# Fitting a helical minibinder to a ketosteroid isomerase-like protein

A binder at this site had to cover a largely hydrophobic β-sheet without stranding the polar and acidic groups around it, since burying such groups without partners costs energy. The target was a ketosteroid isomerase-like protein from Pseudonocardiaceae. No structure or outcome here was measured; all are a prediction model's presumably reasonable guesses.

Target sequence: MSQPASPREVAESLSKRFRNRSWAELSELYDENAVVEHPFALPQPMRTEGRAALHERFLSAPTRPFEMSWSAEVIYQTDDPEVVIMQYDSTLTAKEGGKTVTGANLLVIRVRDGRIVHSVDFHNHAAFATLME

Starting binder, 68 residues: MSVDELEEEIERLLEKFEKKPQFYEQVQQVKEFFYYLKRDKGGDSSSKKQVLKILLKILKQYIAFIEQ

Computed backbone of the complex, before any changes:
Amino acid sequence: MSQPASPREVAESLSKRFRNRSWAELSELYDENAVVEHPFALPQPMRTEGRAALHERFLSAPTRPFEMSWSAEVIYQTDDPEVVIMQYDSTLTAKEGGKTVTGANLLVIRVRDGRIVHSVDFHNHAAFATLME
Amino acid sequence: MSVDELEEEIERLLEKFEKKPQFYEQVQQVKEFFYYLKRDKGGDSSSKKQVLKILLKILKQYIAFIEQ
């Protein structure tokens, strides 16, 4: 009870909150100064700095032109006790027309004191871009 | 594919792609992760293989998209 959540437990909480669409509760899993990187973001890599910026990004999820679901999760604990890798599939469905695409994702997550301090998110942005034409 | 075959294929793609300066940052981040995973002794081998398969899939799809 006095120990901070493990990296695996934090990753499990992240997955659960995404699956439950608990957008307002996602940012509290991150350190105040957390950094999230998206190397395959289009048209160029993207970086989000700070819990506050992450919060705003998560809250914007309902305004996207697609619905998202999360499935097939696997968590790999690396030999670094701070670092886990989470892989999952996400299925995006366009709100207009119903076109659907499924893409694989990998998150490399470093956790300290029960909070994410750094994450590198390899999302299949190219596959998701086909949803928008 | 075996773990060794997956690693060799990812390495070949990264070496080819890193010669294109417009993708330098993406390549360095993937390389950093790939070599971290390659050296990692945690987890079981089947989980490591799964991660490598997904990384290869994402990389191939990204490359195909930007080359069209």
């Amino acid at each position: 009870m006095s120990q901070p959540a493990s990296p695996r437990e934090v990753a499990e909480s992240l997955s659960k909150r995404f699956r439950n669409r608990s957008w307002a509760e996602l940012s509290e899993l991150y350190d105040e100064n957390a950094v999230v990187e998206h190397p395959f973001a289009l048209p160029q890599p993207m970086r989000t700095e700070g819990r506050a910026a992450l919060h705003e990004r998560f809250l914007s999820a309902p305004t996207r032109p697609f619905e998202m679901s999360w499935s097939a999760e696997v968590i790999y604990q690396t030999d670094d006790p701070e670092v886990v890798i989470m892989q999952y599939d996400s299925t995006l469905t366009a709100k207009e027309g119903g076109k659907t695409v499924t893409g694989a994702n990998l998150l490399v997550i470093r956790v300290r004191d029960g909070r994410i301090v750094h994450s590198v998110d390899f999302h299949n942005h190219a596959a998701f871009a086909t949803l928008m034409e | 594919m075996s773990v060794d075959e997956l690693e060799e294929e990812i390495e070949r793609l990264l070496e080819k792609f890193e010669k294109k300066p417009q993708f330098y940052e993406q390549v360095q981040q993937v390389k950093e992760f790939f070599y971290y995973l390659k050296r990692d002794k945690g987890g079981d081998s089947s989980s490591k293989k799964q991660v490598l398969k997904i990384l290869l899939k994402i990389l191939k799809q990204y490359i195909a998209f930007i080359e069209q």

The binder presented helices 2 and 3 and their connecting loop. Each mutant was built from, and compared with, the working design, meaning the best so far. Mutations always refer to the binder.

## The helices and their connecting loop

The first mutant combined V51E and I54L, where Val51 had touched target Ile85 and Leu106, and Ile54 had touched target Ala104 and Leu106. The calculation strongly disfavored it. No reliable pose emerged. Burying a carboxylate among hydrocarbons is a plausible cause, although the leucine may have contributed.

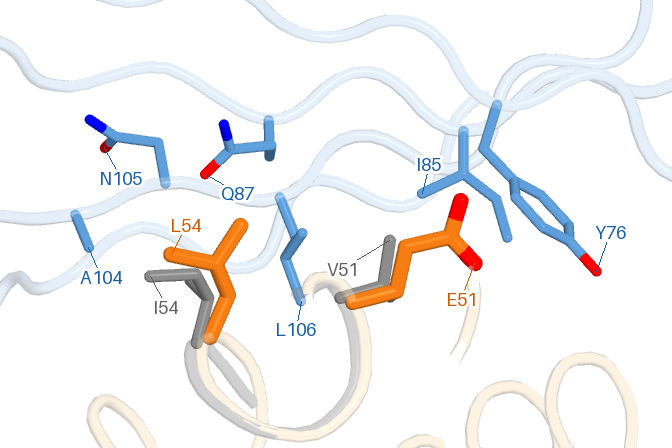
Binder mutations I54L and V51E are laid onto the earlier pose near target Ile85, Ala104 and Leu106, with old side chains gray, new ones orange and target residues blue. These views use one predicted model apiece and draw its polar contacts as dashes; the description keeps to bonds found in a majority of the models.

Q26F, K48Q and L55I replaced residues lying against target Phe40 and Pro45, grazing target Tyr76, and touching target Leu106, respectively. By the model, binding became far less likely. Phe26 added target Pro39, but Gln48 and Ile55 held no steady contacts, and binder Leu37 lost target Tyr76. Poorer packing on the sheet may have outweighed the gain.

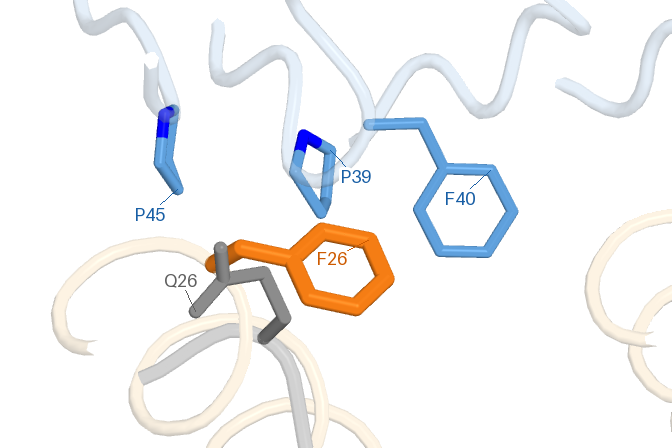
Q26F is shown with target Pro39, Phe40 and Pro45.

K41E reversed the charge of a loop residue whose backbone hydrogen-bonded to target Asp79. The prediction hardly moved. The bond persisted, as expected for one that does not use the side chain.

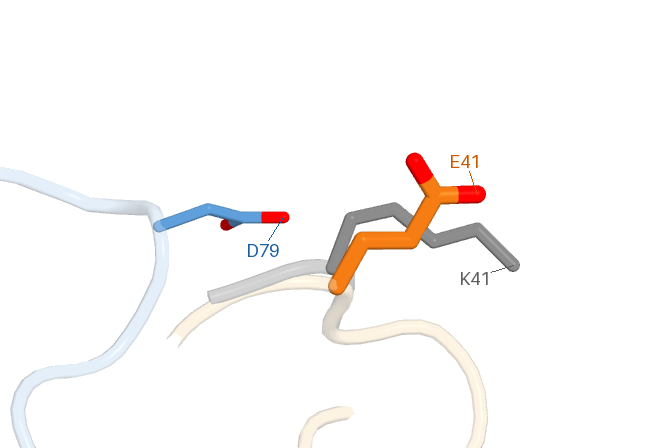
K41E is shown beside target Asp79.

L37P and S47V altered two neighbors of target Tyr76, while V51I enlarged the residue on target Ile85 and Leu106. This mutant was disfavored by the calculation. Val47 and Ile51 both touched Tyr76, but Pro37 shifted to target Asp79, and binder Asp40 lost its hydrogen bond to Tyr76. Proline, lacking an amide hydrogen, may have distorted the end of helix 2.

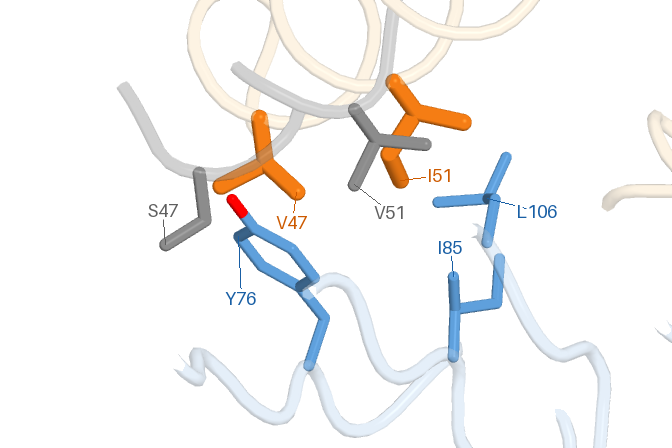
V51I and S47V are shown with target Tyr76, Ile85 and Leu106.

Q26L, I58Y and Y62N changed residues that all touched target Phe40, with Ile58 also reaching target Ala104, Asn105, Phe122 and Asn124. The model judged this mutant much less likely to bind. It found no dependable pose. Tyrosine may have been too large for the enclosed position 58, but the mutations cannot be separated.

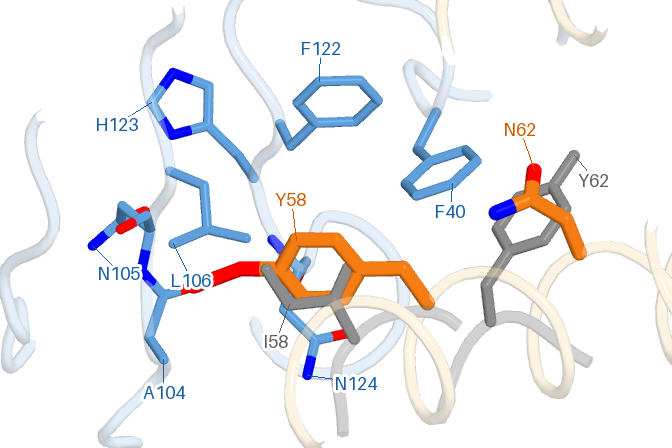
I58Y and Y62N are shown near target Phe40, Ala104, Phe122 and Asn124.

I54S alone replaced the isoleucine on target Ala104 and Leu106. The calculation favored it, and it became the working design. Ser54 hydrogen-bonded to target Gln87 and still touched Leu106, which binder Ile58 now reached too. A small hydroxyl apparently suited this boundary between polar and nonpolar surface.

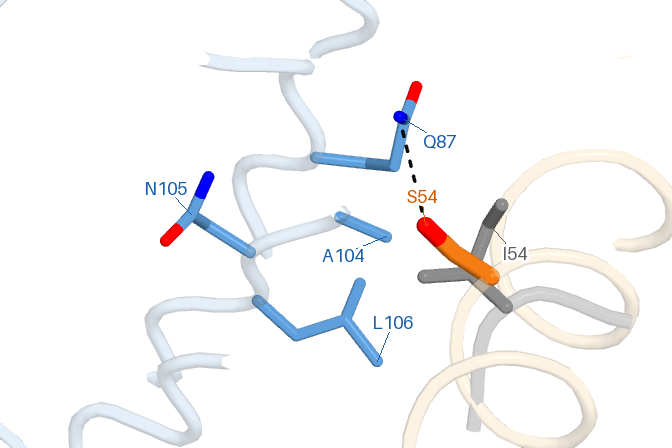
I54S is shown with target Gln87, Ala104, Asn105 and Leu106.

## Around target Tyr76 and the sheet

Next came D40N, S47N and Q50E. Asp40 had hydrogen-bonded to target Tyr76 and the backbone of target Asp79, Ser47 had touched Tyr76, and Gln50 had touched target Val74. Binding was less likely, by the model. Asn47 reached Val74 and Glu50 grazed target Gln87, but Asn40 made neither hydrogen bond, and binder Gly43 lost its backbone bond to target Gln77. The loop's anchoring probably mattered more than relieving repulsion from Asp79.

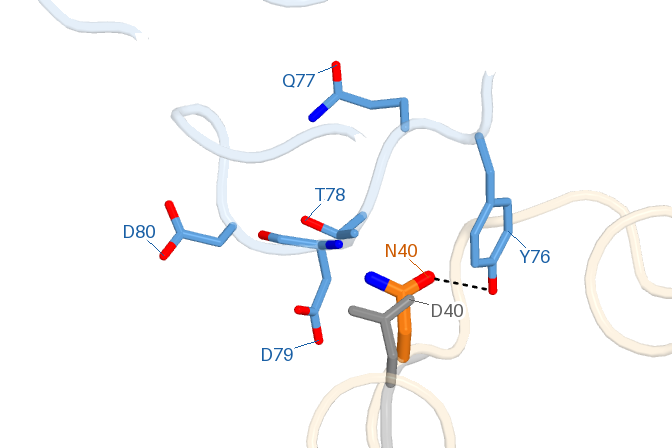
D40N is shown with target residues Tyr76 through Asp80.

Y36F removed the hydroxyl from a residue hydrogen-bonded to target Thr78, and K48S shortened one touching target Tyr76. The calculation showed no real preference. Phe36 rested on target Thr78, Asp80 and Val83, and Ser48 retained Tyr76. The Thr78 hydrogen bond seemed dispensable. The Gly43 bond also disappeared, so its loss alone need not be costly.

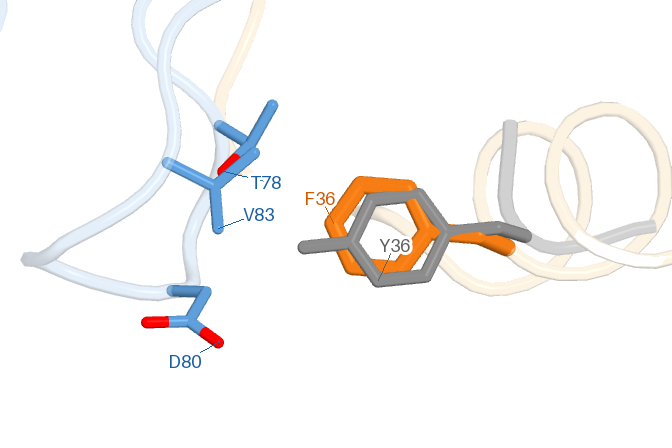
Y36F is shown with target Thr78, Asp80 and Val83.

Q26F returned, at the glutamine beside target Phe40, together with F33R, at the ring covering target Ile85, Leu106, Val108 and Phe122. The pair was heavily disfavored by the calculation. Phe26 touched only Phe40. Arg33 reached target Val120 but abandoned Ile85 and Leu106, and binder Ser54 and Leu55 also lost Leu106. A charge on this oily patch is a likely culprit, though Q26F was never tested alone.

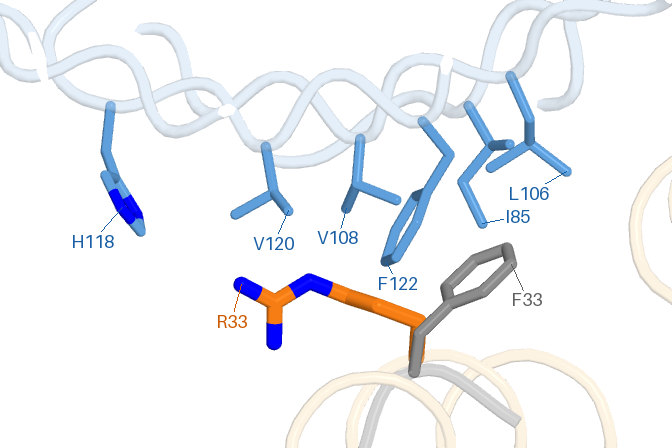
F33R is shown among target Ile85, Leu106, Val108, Val120 and Phe122.

K57E changed a lysine that only brushed target Ala104 and Asn124. By the model, binding was about as likely as before. Glu57 skimmed those residues and target Gly103, perhaps too lightly for its charge to matter.

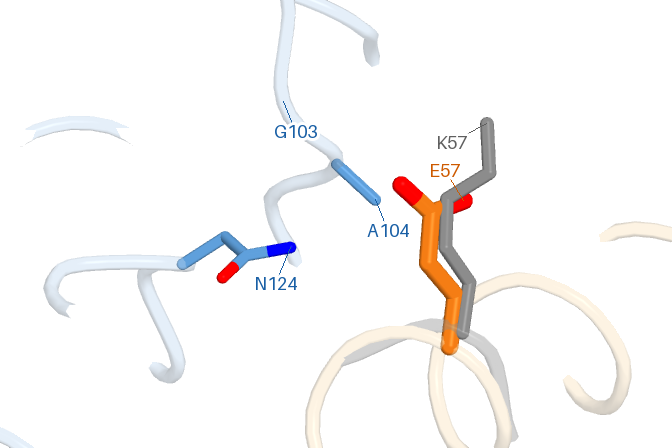
K57E is shown with target Gly103, Ala104 and Asn124.

D40H replaced the aspartate bonded to target Tyr76 and the Asp79 backbone. The model rated this mutant less likely to bind. His40 kept both hydrogen bonds but packed less against Tyr76, and the bond from binder Gly43 to target Gln77 vanished. Together with the asparagine mutant, this suggested that aspartate's particular geometry suited the loop.

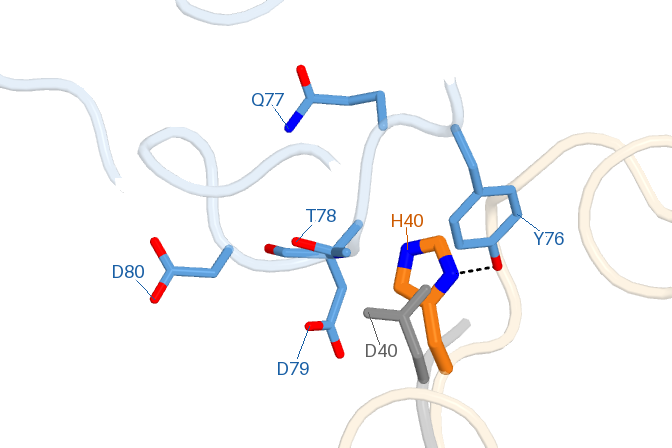
D40H is shown with target residues Tyr76 through Asp80.

## Around target Glu37, Phe40 and Asn124

Q29Y, Y36S and K57E came together. Gln29 had hydrogen-bonded to target Glu37 and touched target Pro39, Tyr36 had bonded to target Thr78, and Lys57 had brushed target Ala104 and Asn124. Favored by the calculation, all three entered the working design. Tyr29 kept the glutamine's contacts and added target Val120 and Phe122, whereas Ser36 had no steady partner and Glu57 remained peripheral. Tyrosine's combination of hydroxyl and ring is an attractive explanation, but it was not isolated.

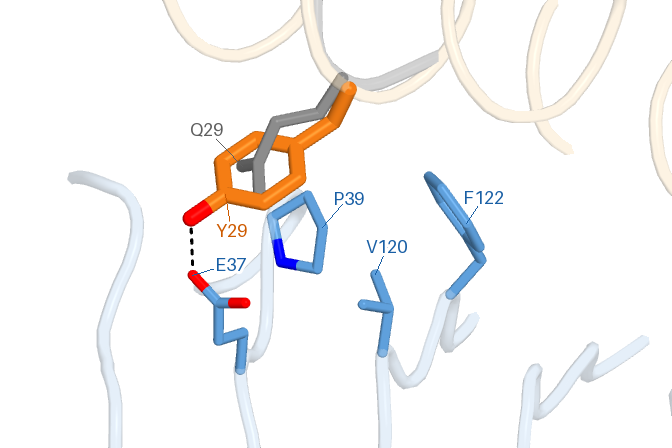
Q29Y is shown with target Glu37, Pro39, Val120 and Phe122.

Y29N shrank that tyrosine, K48F replaced the lysine on target Tyr76, and I58V trimmed the isoleucine between target Phe40, Leu106 and Phe122. The modelled likelihood of binding fell sharply. No trustworthy pose remained. Shrinking two well-packed side chains may have left gaps, though the new phenylalanine could also have interfered.

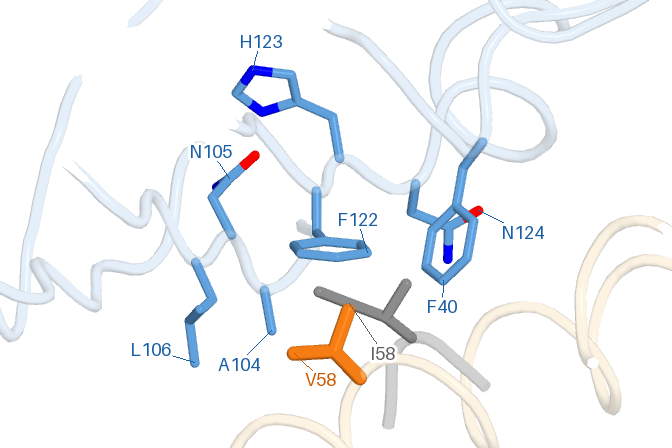
I58V is shown near target Phe40, Ala104, Leu106 and Phe122.

I58H alone put a polar ring in place of the same isoleucine, which also touched target Ala104, Asn105 and Asn124. The calculation disfavored it. His58 hydrogen-bonded to the backbones of target Ala104 and Phe122 but lost Asn105 and Leu106, and binder Ser54 lost its bond to target Gln87. The new bonds apparently could not replace isoleucine's close nonpolar fit.

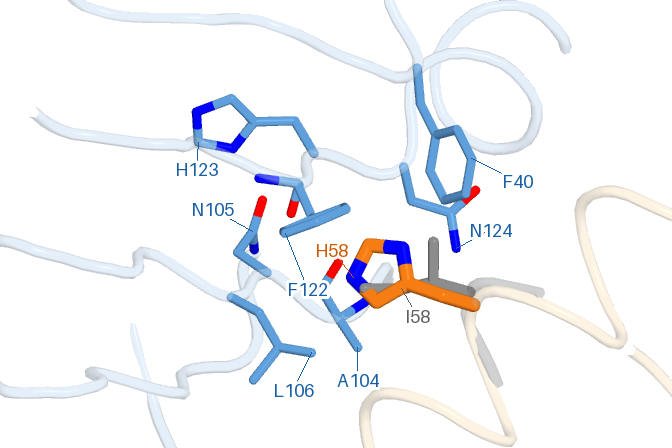
I58H is shown near target Phe40, Ala104, Leu106, Phe122 and His123.

E25T and Y62H altered residues resting on target Pro45 and Phe40, respectively. This mutant was more likely to bind, by the model, and became the working design. Both contacts survived, while new hydrogen bonds joined binder Gln26 to the target Pro39 backbone, and binder Glu57 to target Asn124 and the Ala104 backbone. The smaller side chains may have let the helices settle differently, and removing an acid near target Glu37 may have helped.

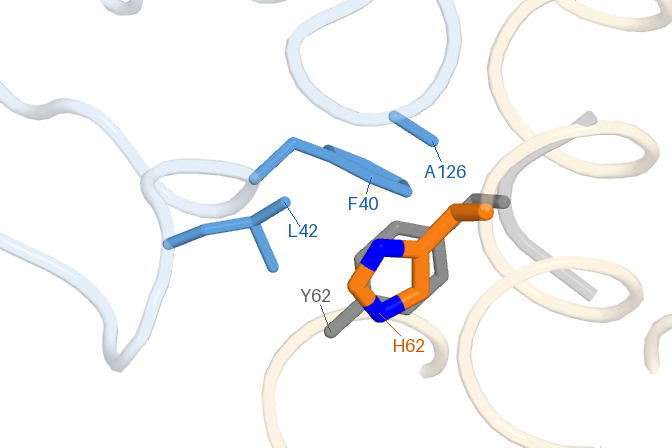
Y62H is shown with target Phe40, Leu42 and Ala126.

## Along helix 3

K48A, E57R and F65Q replaced the lysine on target Tyr76, the glutamate bonded to target Ala104 and Asn124, and the ring on target Leu42, Ala126 and Ala129. The calculation came down strongly against them. No convincing pose was found. Since serine had been tolerated at position 48, losing the glutamate's bonds or the ring's packing seemed the likelier cause.

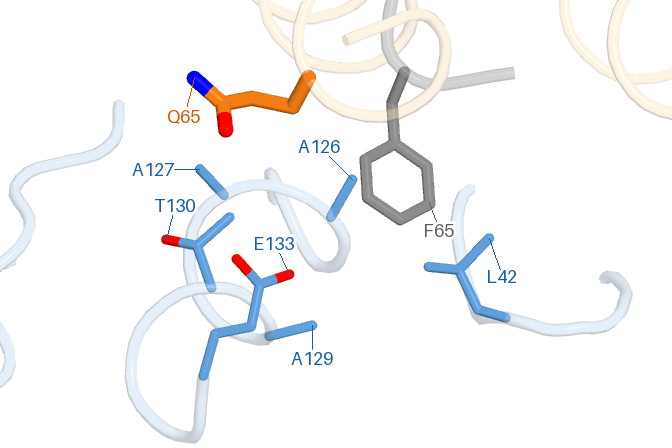
F65Q is shown near target Leu42, Ala126 and Ala129.

S47D and Q50K put charges at positions touching target Tyr76 and Val74, respectively. The mutant was neither favored nor disfavored by the calculation. Both new side chains touched Val74, and their charged tips could presumably reach water.

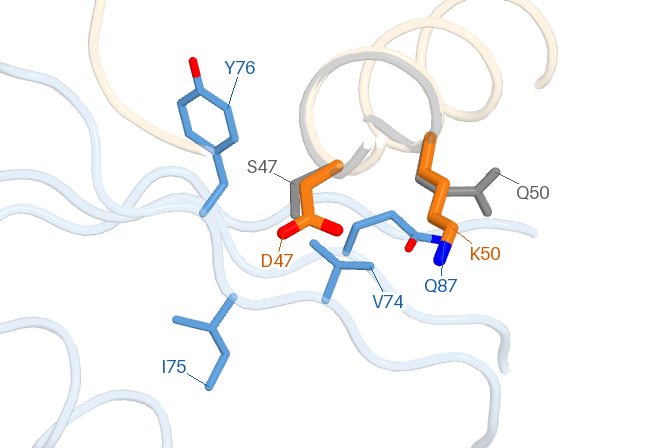
S47D and Q50K are shown with target Val74, Ile75, Tyr76 and Gln87.

Q50K was then tried alone, again replacing the glutamine on target Val74. Predicted binding was essentially unchanged. Lys50 kept that contact while binder Ser47 lost target Tyr76, suggesting a tolerant edge.

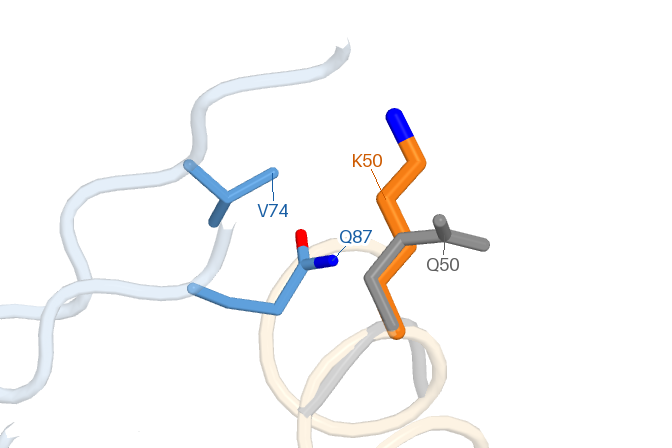
Q50K is shown with target Val74 and Gln87.

## The whole interface

The best design carried E25T, Q29Y, Y36S, I54S, K57E and Y62H. By the model, it was far more likely to bind than the starting design, and its interface was confidently predicted.

Final binder: MSVDELEEEIERLLEKFEKKPQFYTQVQYVKEFFYSLKRDKGGDSSSKKQVLKSLLEILKQHIAFIEQ

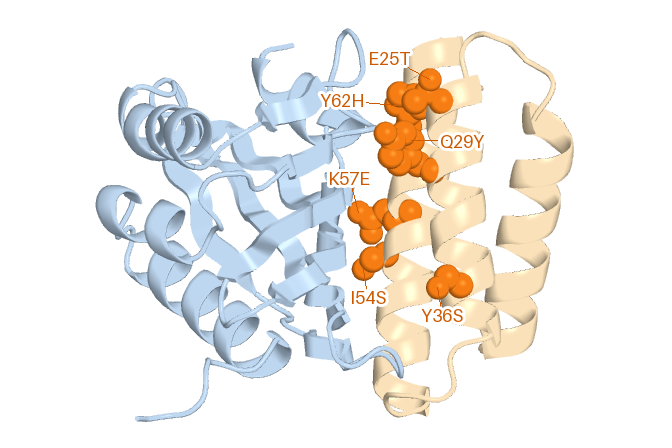
The final complex is shown with the target pale blue, the binder pale orange and the side chains that differ from the start as orange spheres.

The predictions favored a nonpolar center, with binder Phe33, Val51, Leu55 and Ile58 covering target Ile85, Leu106, Val108 and Phe122, and binder Phe65 on target Leu42, Ala126 and Ala129. Around it they favored well-placed polar groups: binder Ser54 for target Gln87, Asp40 for target Tyr76 and the Asp79 backbone, Tyr29 for target Glu37, and Glu57 for target Asn124. Single mutations supported Ser54, Ile58 and Asp40; the other preferences rest on contacts and combined mutations.

Binder positions 36, 41, 47 and 50 tolerated some change. The calculations suggested avoiding charge at 33 or 51, proline at 37, polar rings at 58, and any trade of snug packing for extra hydrogen bonds.